User: The target is an HK97 gp10 family phage protein: MIKVEKTADTLFRGIDNMMAGAKEDYIKMSTVGGKELSGYSKEQVDGWDDKIKVKAGQKYIKIVHDTGVFAFVNIHDNAKFKKGDIFKAAGYNKPALNSARGNVLEGNYYIQWQGPLYMDSQRRLRG

The starting binder is a nanobody: EVQLVESGGGVVQPGGSLRLSCAASGFTFSDYIMSWVRQAPGKGPEWVSSILGDGSETMYADSVKGRFTISRDNSKNTLYLQMNSLRPEDTALYYCAKDLNKKRPGGRSSQGTLVTVSS

Folding the sequences together gives this model.
């Protein structure tokens, strides 16, 4: 995982910072032990940015990478969450509103190449 | 059912200005990020600019910053691109797109509007 330290003054810039962190995490994971990027992993890195799609509804920006939802981002402050708060997906069109996983404007959060910080990757792989 | 209709293109001299419009229908316009995309002859699509659904945030490609201004009027379901200080390299077919993908801008769902910058 990668720590995104940068703050941002707009949601768009904050999302750019988040997705750059995710790409950096993929590169770090793919080069463990001093391995060079090659074959599949080089193809994924070379095509990483091409797969980013950003969509919005009234409340959330949805970030899709390839065919899957990477994250949701809160557009406006509300009673529980702030503008820029990051959520995992609970479904293709539904953020997981149990807790924010960071804030794209505030920076100083961890990101993985699969999405916002993930507590139970073994449970997700089995499910 | 989604329809996007561009207008405002034409032939203009270098240093000139044009204002493009994109009329949208078939979806709740104010809910969506909207983008301008251009395609020069013999080249792939290039993302130009995007604007958040409520108009509160904008973003521009480095090649157009300071010269182009994206805006929207949600009461008229219309997206705009004010293009100033036009250069020959701005010559392209311009079209609007729903959503944002900077590296692979969404496929063209409309005819677009041609901008030619020539002496």
């Amino acid at each position: 995982m990668i720590k995104v330290e940068k703050t941002a003054d707009t949601l768009f810039r904050g999302i750019d910072n988040m997705m750059a962190g995710a790409k950096e995490d993929y590169i770090k994971m793919s080069t463990v032990g001093g391995k060079e990027l090659s074959g599949y992993s080089k193809e994924q890195v070379d095509g990483w940015d091409d797969k980013i799609k950003v969509k919005a509804g009234q409340k959330y920006i949805k970030i899709v990478h390839d065919t899957g939802v990477f994250a949701f981002v809160n557009i406006h402050d509300n009673a529980k969450f702030k503008k820029g708060d990051i959520f995992k997906a609970a479904g293709y069109n539904k953020p997981a509103l149990n807790s924010a996983r960071g804030n794209v404007l505030e920076g100083n959060y961890y990101i993985q190449w699969q999405g916002p910080l993930y507590m139970d990757s073994q449970r997700r792989l089995r499910g | 059912e989604v329809q996007l209709v561009e207008s405002g293109g034409g032939v203009v001299q270098p240093g000139g200005s044009l204002r493009l419009s994109c009329a949208a229908s078939g979806f709740t316009f104010s809910d969506y990020i909207m983008s301008w995309v251009r395609q020069a002859p013999g080249k792939g699509p290039e993302w130009v600019s995007s604007i958040l659904g409520d108009g509160s945030e904008t973003m521009y490609a480095d090649s157009v910053k300071g010269r182009f201004t994206i805006s929207r009027d949600n009461s008229k379901n219309t997206l705009y691109l004010q293009m100033n200080s036009l250069r020959p390299e701005d010559t392209a077919l311009y079209y609007c797109a729903k959503d944002l993908n900077k590296k692979r801008p969404g496929g063209r769902s409309s005819q677009g509007t041609l901008v030619t910058v020539s002496s």

How does it sit, numbering each chain sequentially?

Reply: The binder's Ile33, Leu52, Met59 and Leu100 gather around target Phe12. Its Glu57, Lys102 and Arg104 form salt bridges with target Lys83, Asp16 and Asp50, respectively. All structures and outcomes here are computed, not measured.

User: True or false: with methionine in place of Asp31 and serine in place of Leu52, the nanobody should bind less well.

Reply: True, it is predicted to bind far less well. Asp31 hydrogen-bonds to target Gln58, and Leu52 touches target Phe12 and Ile61. The mutant has no reliable pose, so lost hydrophobic cover is only a possible cause.

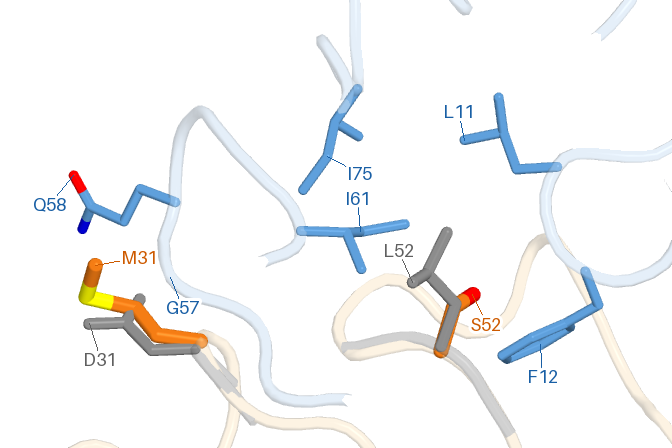
Met31 and Ser52 overlaid on the earlier pose near target Gln58 and Phe12, with old side chains gray, new ones orange and target residues blue. Only one of the repeated predictions is pictured each time, with dashes for its possible hydrogen bonds; a bond that most other predictions lack is treated as absent in the text.

User: Should glutamate in place of Asn101 and asparagine in place of Lys102 bind worse than the start?

Reply: Yes, far worse in the prediction. Its placement is uncertain, but removing the charge paired with target Asp16 while adding an acid plausibly suits this acidic area poorly.

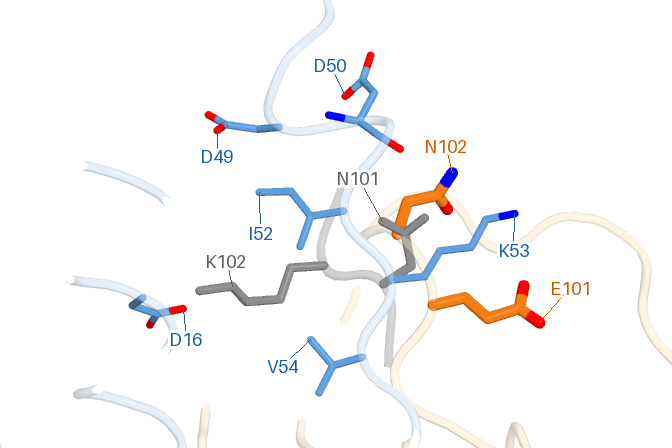
Glu101 and Asn102 overlaid on the earlier pose near target Asp16, Asp50 and Lys53.

User: Keep or cut tyrosine in place of Ile33 with valine in place of Leu100?

Reply: Cut; predicted binding worsens sharply. Both original residues touch target Phe12 and Val54. Tyrosine might crowd that patch, though no dependable pose emerges.

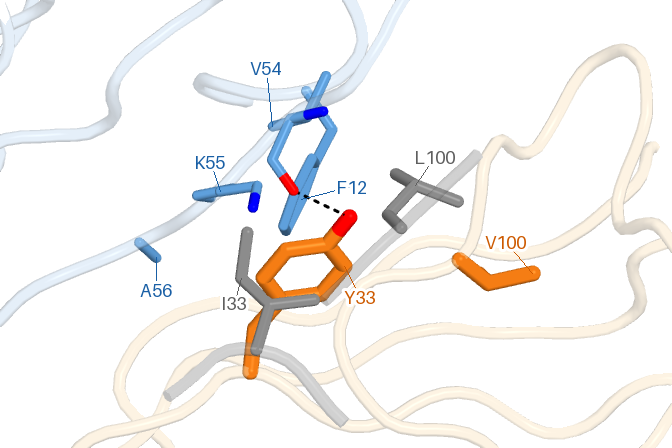
Tyr33 and Val100 with target Phe12, Val54 and Ala56.

User: What is the impact of tryptophan in place of Asp31 and serine in place of Arg104?

Reply: Strongly positive, as modelled, making this the best design so far. Trp31 trades a hydrogen bond to target Gln58 for packing across Gly57 and Gln58. Ser104 still touches target Asp50, without the salt bridge. The broad ring may supply the gain, but neither swap is tested alone.

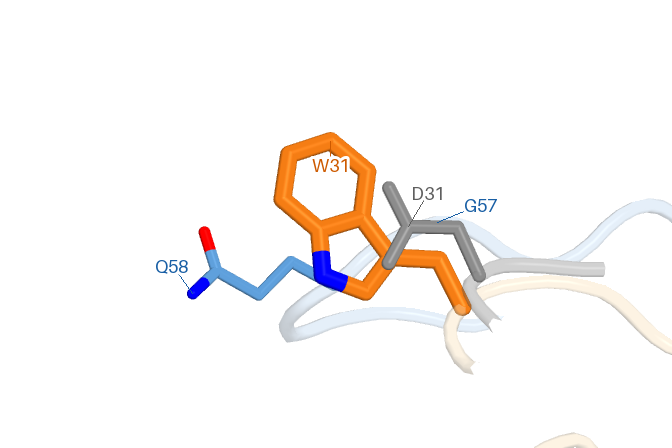
Trp31 beside target Gly57 and Gln58.

User: Building on that, consider glutamate in place of Asp54 and arginine in place of Leu100. Do they raise, lower or preserve binding?

Reply: They lower predicted binding. Arg100 gains a salt bridge to target Asp16 but gives up leucine's contact with target Phe12, perhaps a poor exchange. Glu54 finds no steady partner.

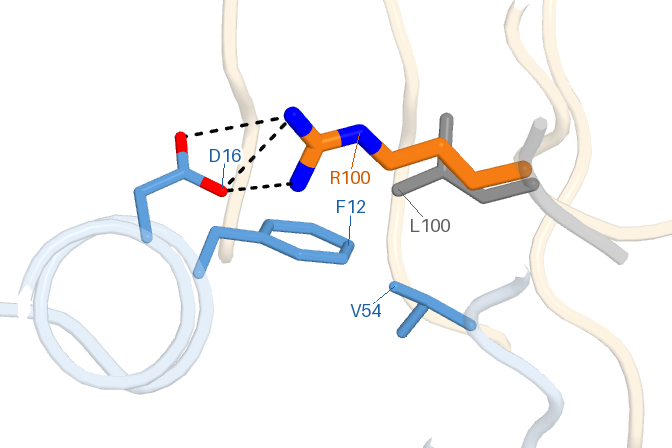
Arg100 with target Phe12, Asp16 and Val54.

User: What happens to affinity with valine in place of Leu52 and isoleucine in place of Met59?

Reply: Computed affinity falls steeply. Both original residues rest against target Phe12. Side chains that branch nearer the backbone may fit it poorly, though the mutant cannot be placed reliably.

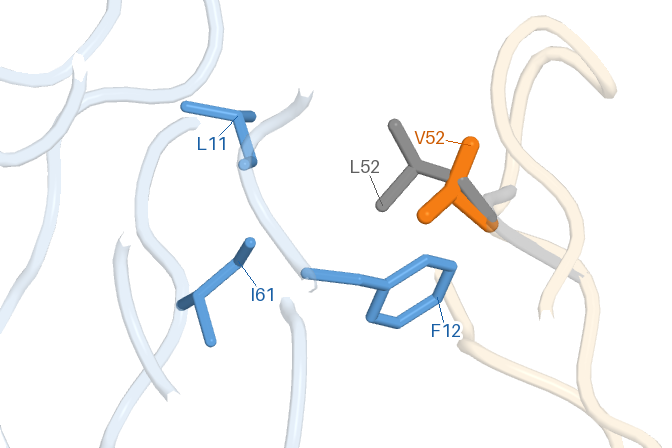
Val52 overlaid on the earlier pose near target Phe12 and Ile61.

User: True or false: serine in place of Trp31 and alanine in place of Ile33 should weaken binding.

Reply: True, weaker binding is expected. Backbone hydrogen bonds to target Gln58 and Ala56 appear, but seemingly cannot replace the larger side chains' packing against target Phe12 and Ala56 through Gln58.

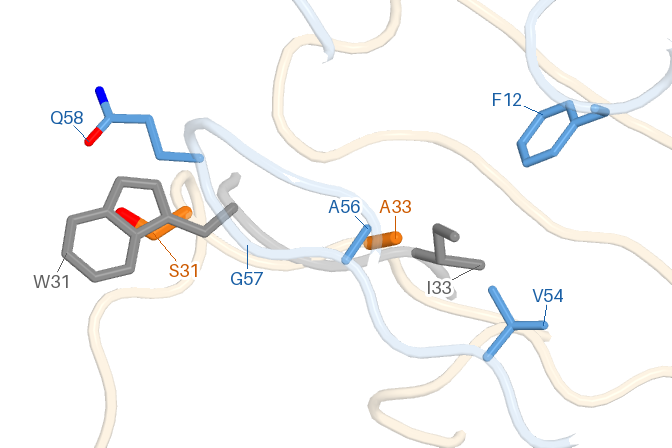
Ser31 and Ala33 with target Phe12, Ala56 and Gln58.

User: Should tyrosine in place of Asn101 and threonine in place of Ser104 bind worse?

Reply: No, this mutant is predicted to bind better and becomes the best design so far. Asn101 only grazes the target, whereas Tyr101 meets target Phe12 and Val54 and hydrogen-bonds to Asp16, a mixed surface that plausibly suits a ring bearing a hydroxyl. The binder's Leu100 and Thr104 are left without steady contacts.

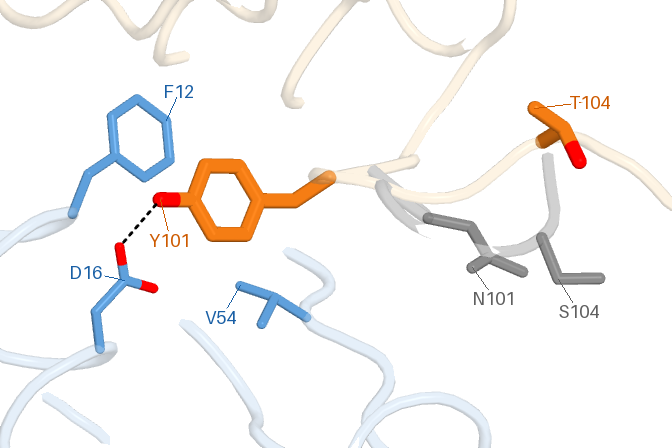
Tyr101 and Thr104 with target Phe12, Asp16 and Val54, the old binder overlaid on the new pose.

User: What is your call on valine in place of Ile33 and asparagine in place of Leu100?

Reply: Cut; modelled binding is much worse. Val33 retains target Phe12 but loses Ala56, suggesting it is too short. Position 100 has no steady contact either way.

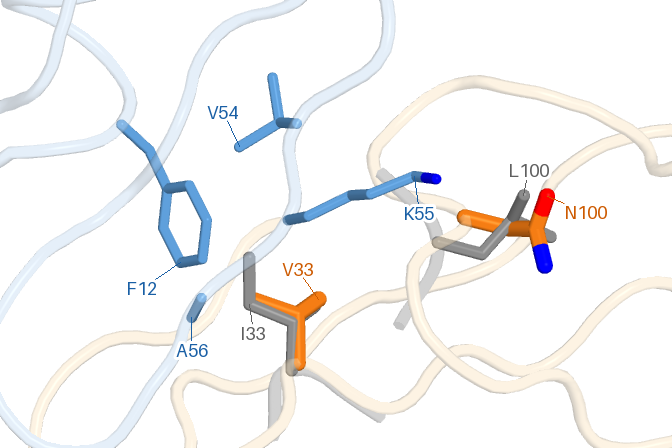
Val33 and Asn100 with target Phe12 and Ala56.

User: How would you describe leucine in place of Ile33 with arginine in place of Ile51?

Reply: Strongly negative for predicted binding. Leu33 also loses target Ala56, so shape may matter as well as size. Ile51 only brushes target Phe12, and arginine makes no lasting contact.

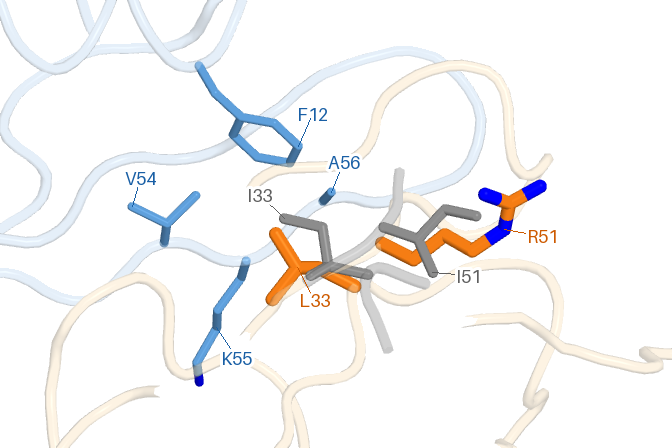
Leu33 and Arg51 with target Phe12 and Ala56.

User: Consider aspartate in place of Trp31 and threonine in place of Tyr101. Is binding raised, lowered or preserved?

Reply: Greatly lowered, by the prediction. Both positions go from aromatic packing to merely skimming the target. The binder's Leu100 regains target Val54, apparently without making up the loss.

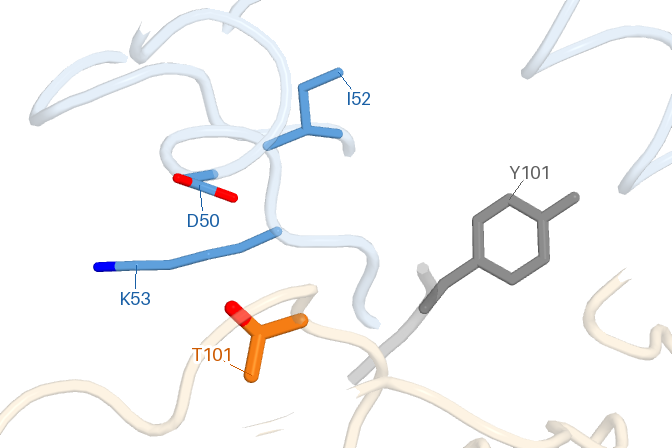
Thr101 near target Asp50, Ile52 and Lys53, the old binder overlaid on the new pose.

User: How does affinity respond to isoleucine in place of Tyr32 and tyrosine in place of Leu52?

Reply: Predicted affinity plunges. Tyr32 hardly reaches target Ala56, while Leu52 fits against target Phe12 and Ile61. Tyrosine may be too bulky there, but there is no trustworthy pose to check.

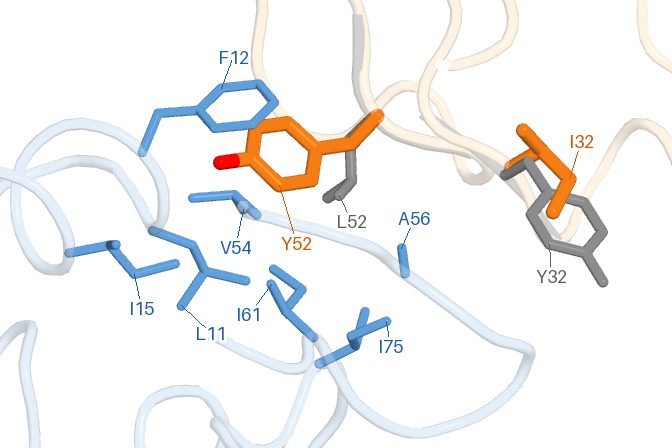
Ile32 and Tyr52 overlaid on the earlier pose near target Phe12, Ala56 and Ile61.

User: True or false: arginine in place of Thr58 and asparagine in place of Lys103 should weaken binding.

Reply: True, the predicted loss is large. Lys103 touches target Asp50 and hydrogen-bonds to the backbone of target Asp49 and Ile52, which asparagine may be too short to reach. Neither new residue holds a contact.

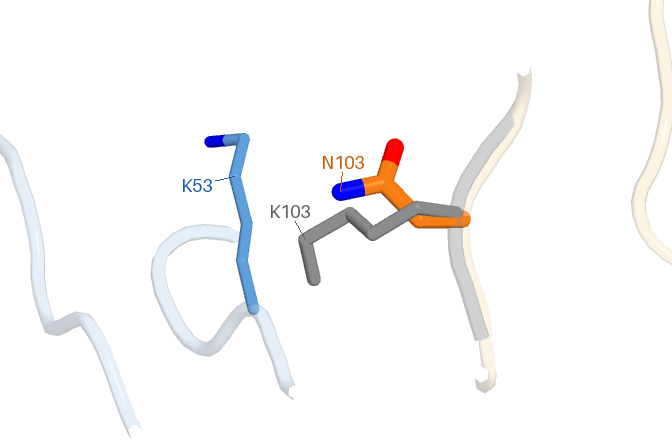
Asn103 with target Lys53, the old binder overlaid on the new pose.

User: Should tyrosine in place of Leu52 and histidine in place of Tyr101 bind worse?

Reply: Yes, far worse, as computed. Two partners of target Phe12 change together, and with the pose unresolved, contacts cannot divide the blame.

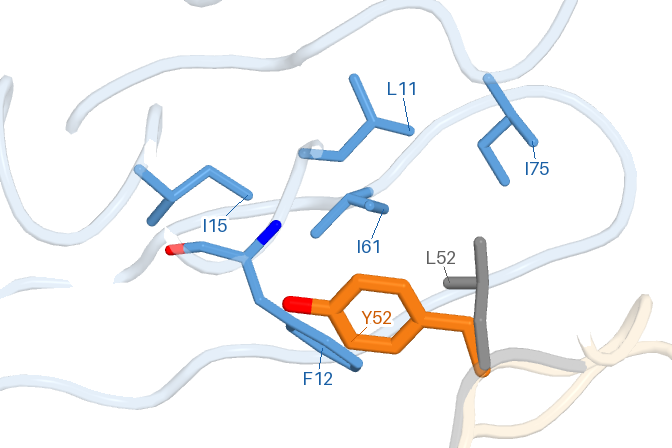
Tyr52 overlaid on the earlier pose near target Phe12 and Ile61.

User: Keep or cut aspartate in place of Glu57 with arginine in place of Lys103?

Reply: Keep; predicted binding improves, giving the best design so far. Arg103 hydrogen-bonds to the backbone of target Asp50 as well as Asp49 and Ile52. Asp57 keeps its packing but loses the salt bridge to target Lys83 and the bond to target Phe12's backbone. Arginine's extra hydrogen-bond donors may explain the gain, though the swaps are not separated.

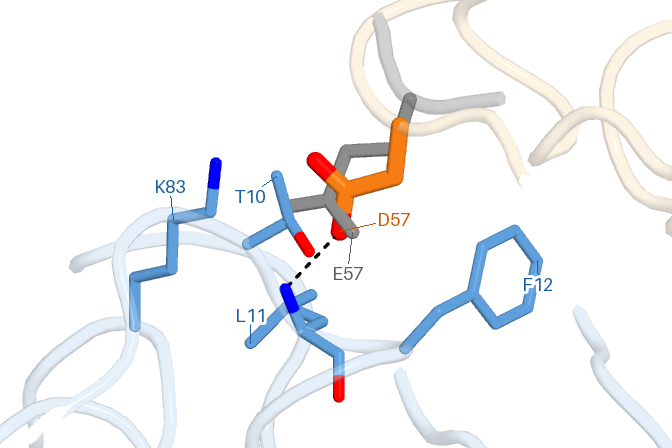
Asp57 with target Thr10, Leu11, Phe12 and Lys83.

User: What impact do phenylalanine in place of Trp31 and tyrosine in place of Leu52 have?

Reply: A very negative one is predicted. Trp31 lies against target Gln58, and Leu52 against target Phe12 and Ile61. Once again a Tyr52 mutant lacks a credible pose, consistent with crowding.

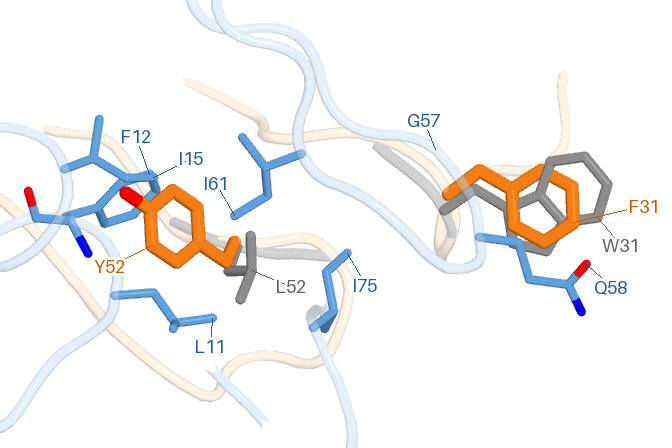
Phe31 and Tyr52 overlaid on the earlier pose near target Gln58, Phe12 and Ile61.

User: What happens to affinity with proline in place of Ile33 and arginine in place of Tyr101?

Reply: Expected affinity drops sharply. Both original residues cover target Phe12 and Val54. Proline may distort the backbone, and arginine may put charge on a hydrophobic patch, but the pose is too uncertain to tell.

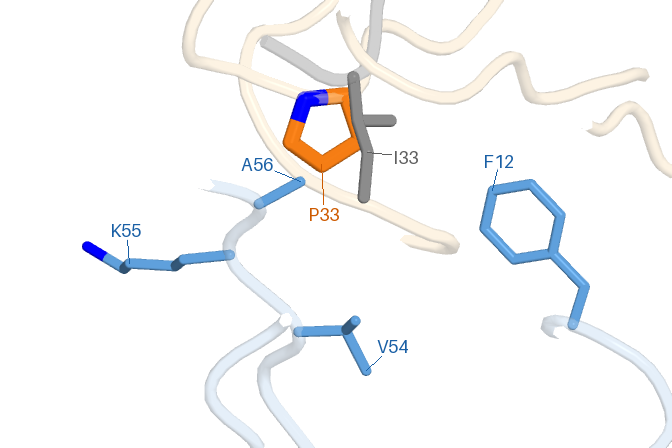
Pro33 with target Phe12, Val54 and Ala56.

User: Which design is best overall?

Reply: The one predicted to bind best, far better than the start, is: EVQLVESGGGVVQPGGSLRLSCAASGFTFSWYIMSWVRQAPGKGPEWVSSILGDGSDTMYADSVKGRFTISRDNSKNTLYLQMNSLRPEDTALYYCAKDLYKRTPGGRSSQGTLVTVSS

It carries Trp31, Asp57, Tyr101, Arg103 and Thr104, and its interface is modelled with confidence.

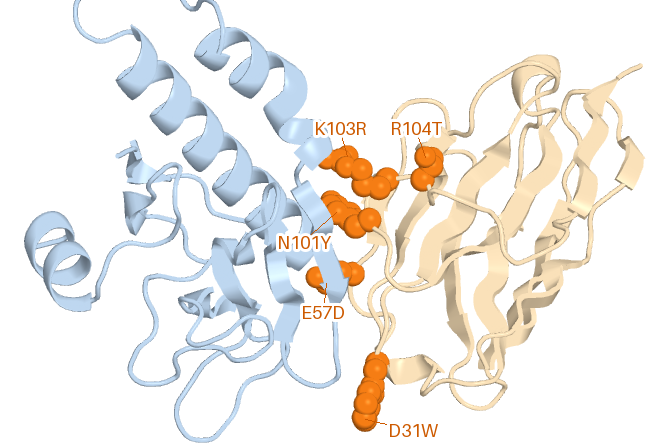
The final complex, target pale blue and binder pale orange, with side chains that differ from the start as orange spheres.

User: What does this target want from a binder?

Reply: The predictions favor closely fitted hydrophobic side chains around target Phe12: the binder's Ile33, Leu52 and Met59, joined by Tyr101, which also hydrogen-bonds to target Asp16. Around that core, they favor a broad ring at 31 against target Gln58, an acid at 57 bonding to target Leu11's backbone, a positive charge at 102 for target Asp16, and a long hydrogen-bond donor at 103 for the backbone around target Asp50. A salt bridge from 104 appears dispensable.

They argue against resizing or reshaping the binder's Ile33 and Leu52, replacing Trp31 or Tyr101, or putting short neutral residues at 102 and 103. Since all swaps come in pairs, each single-position preference remains an inference.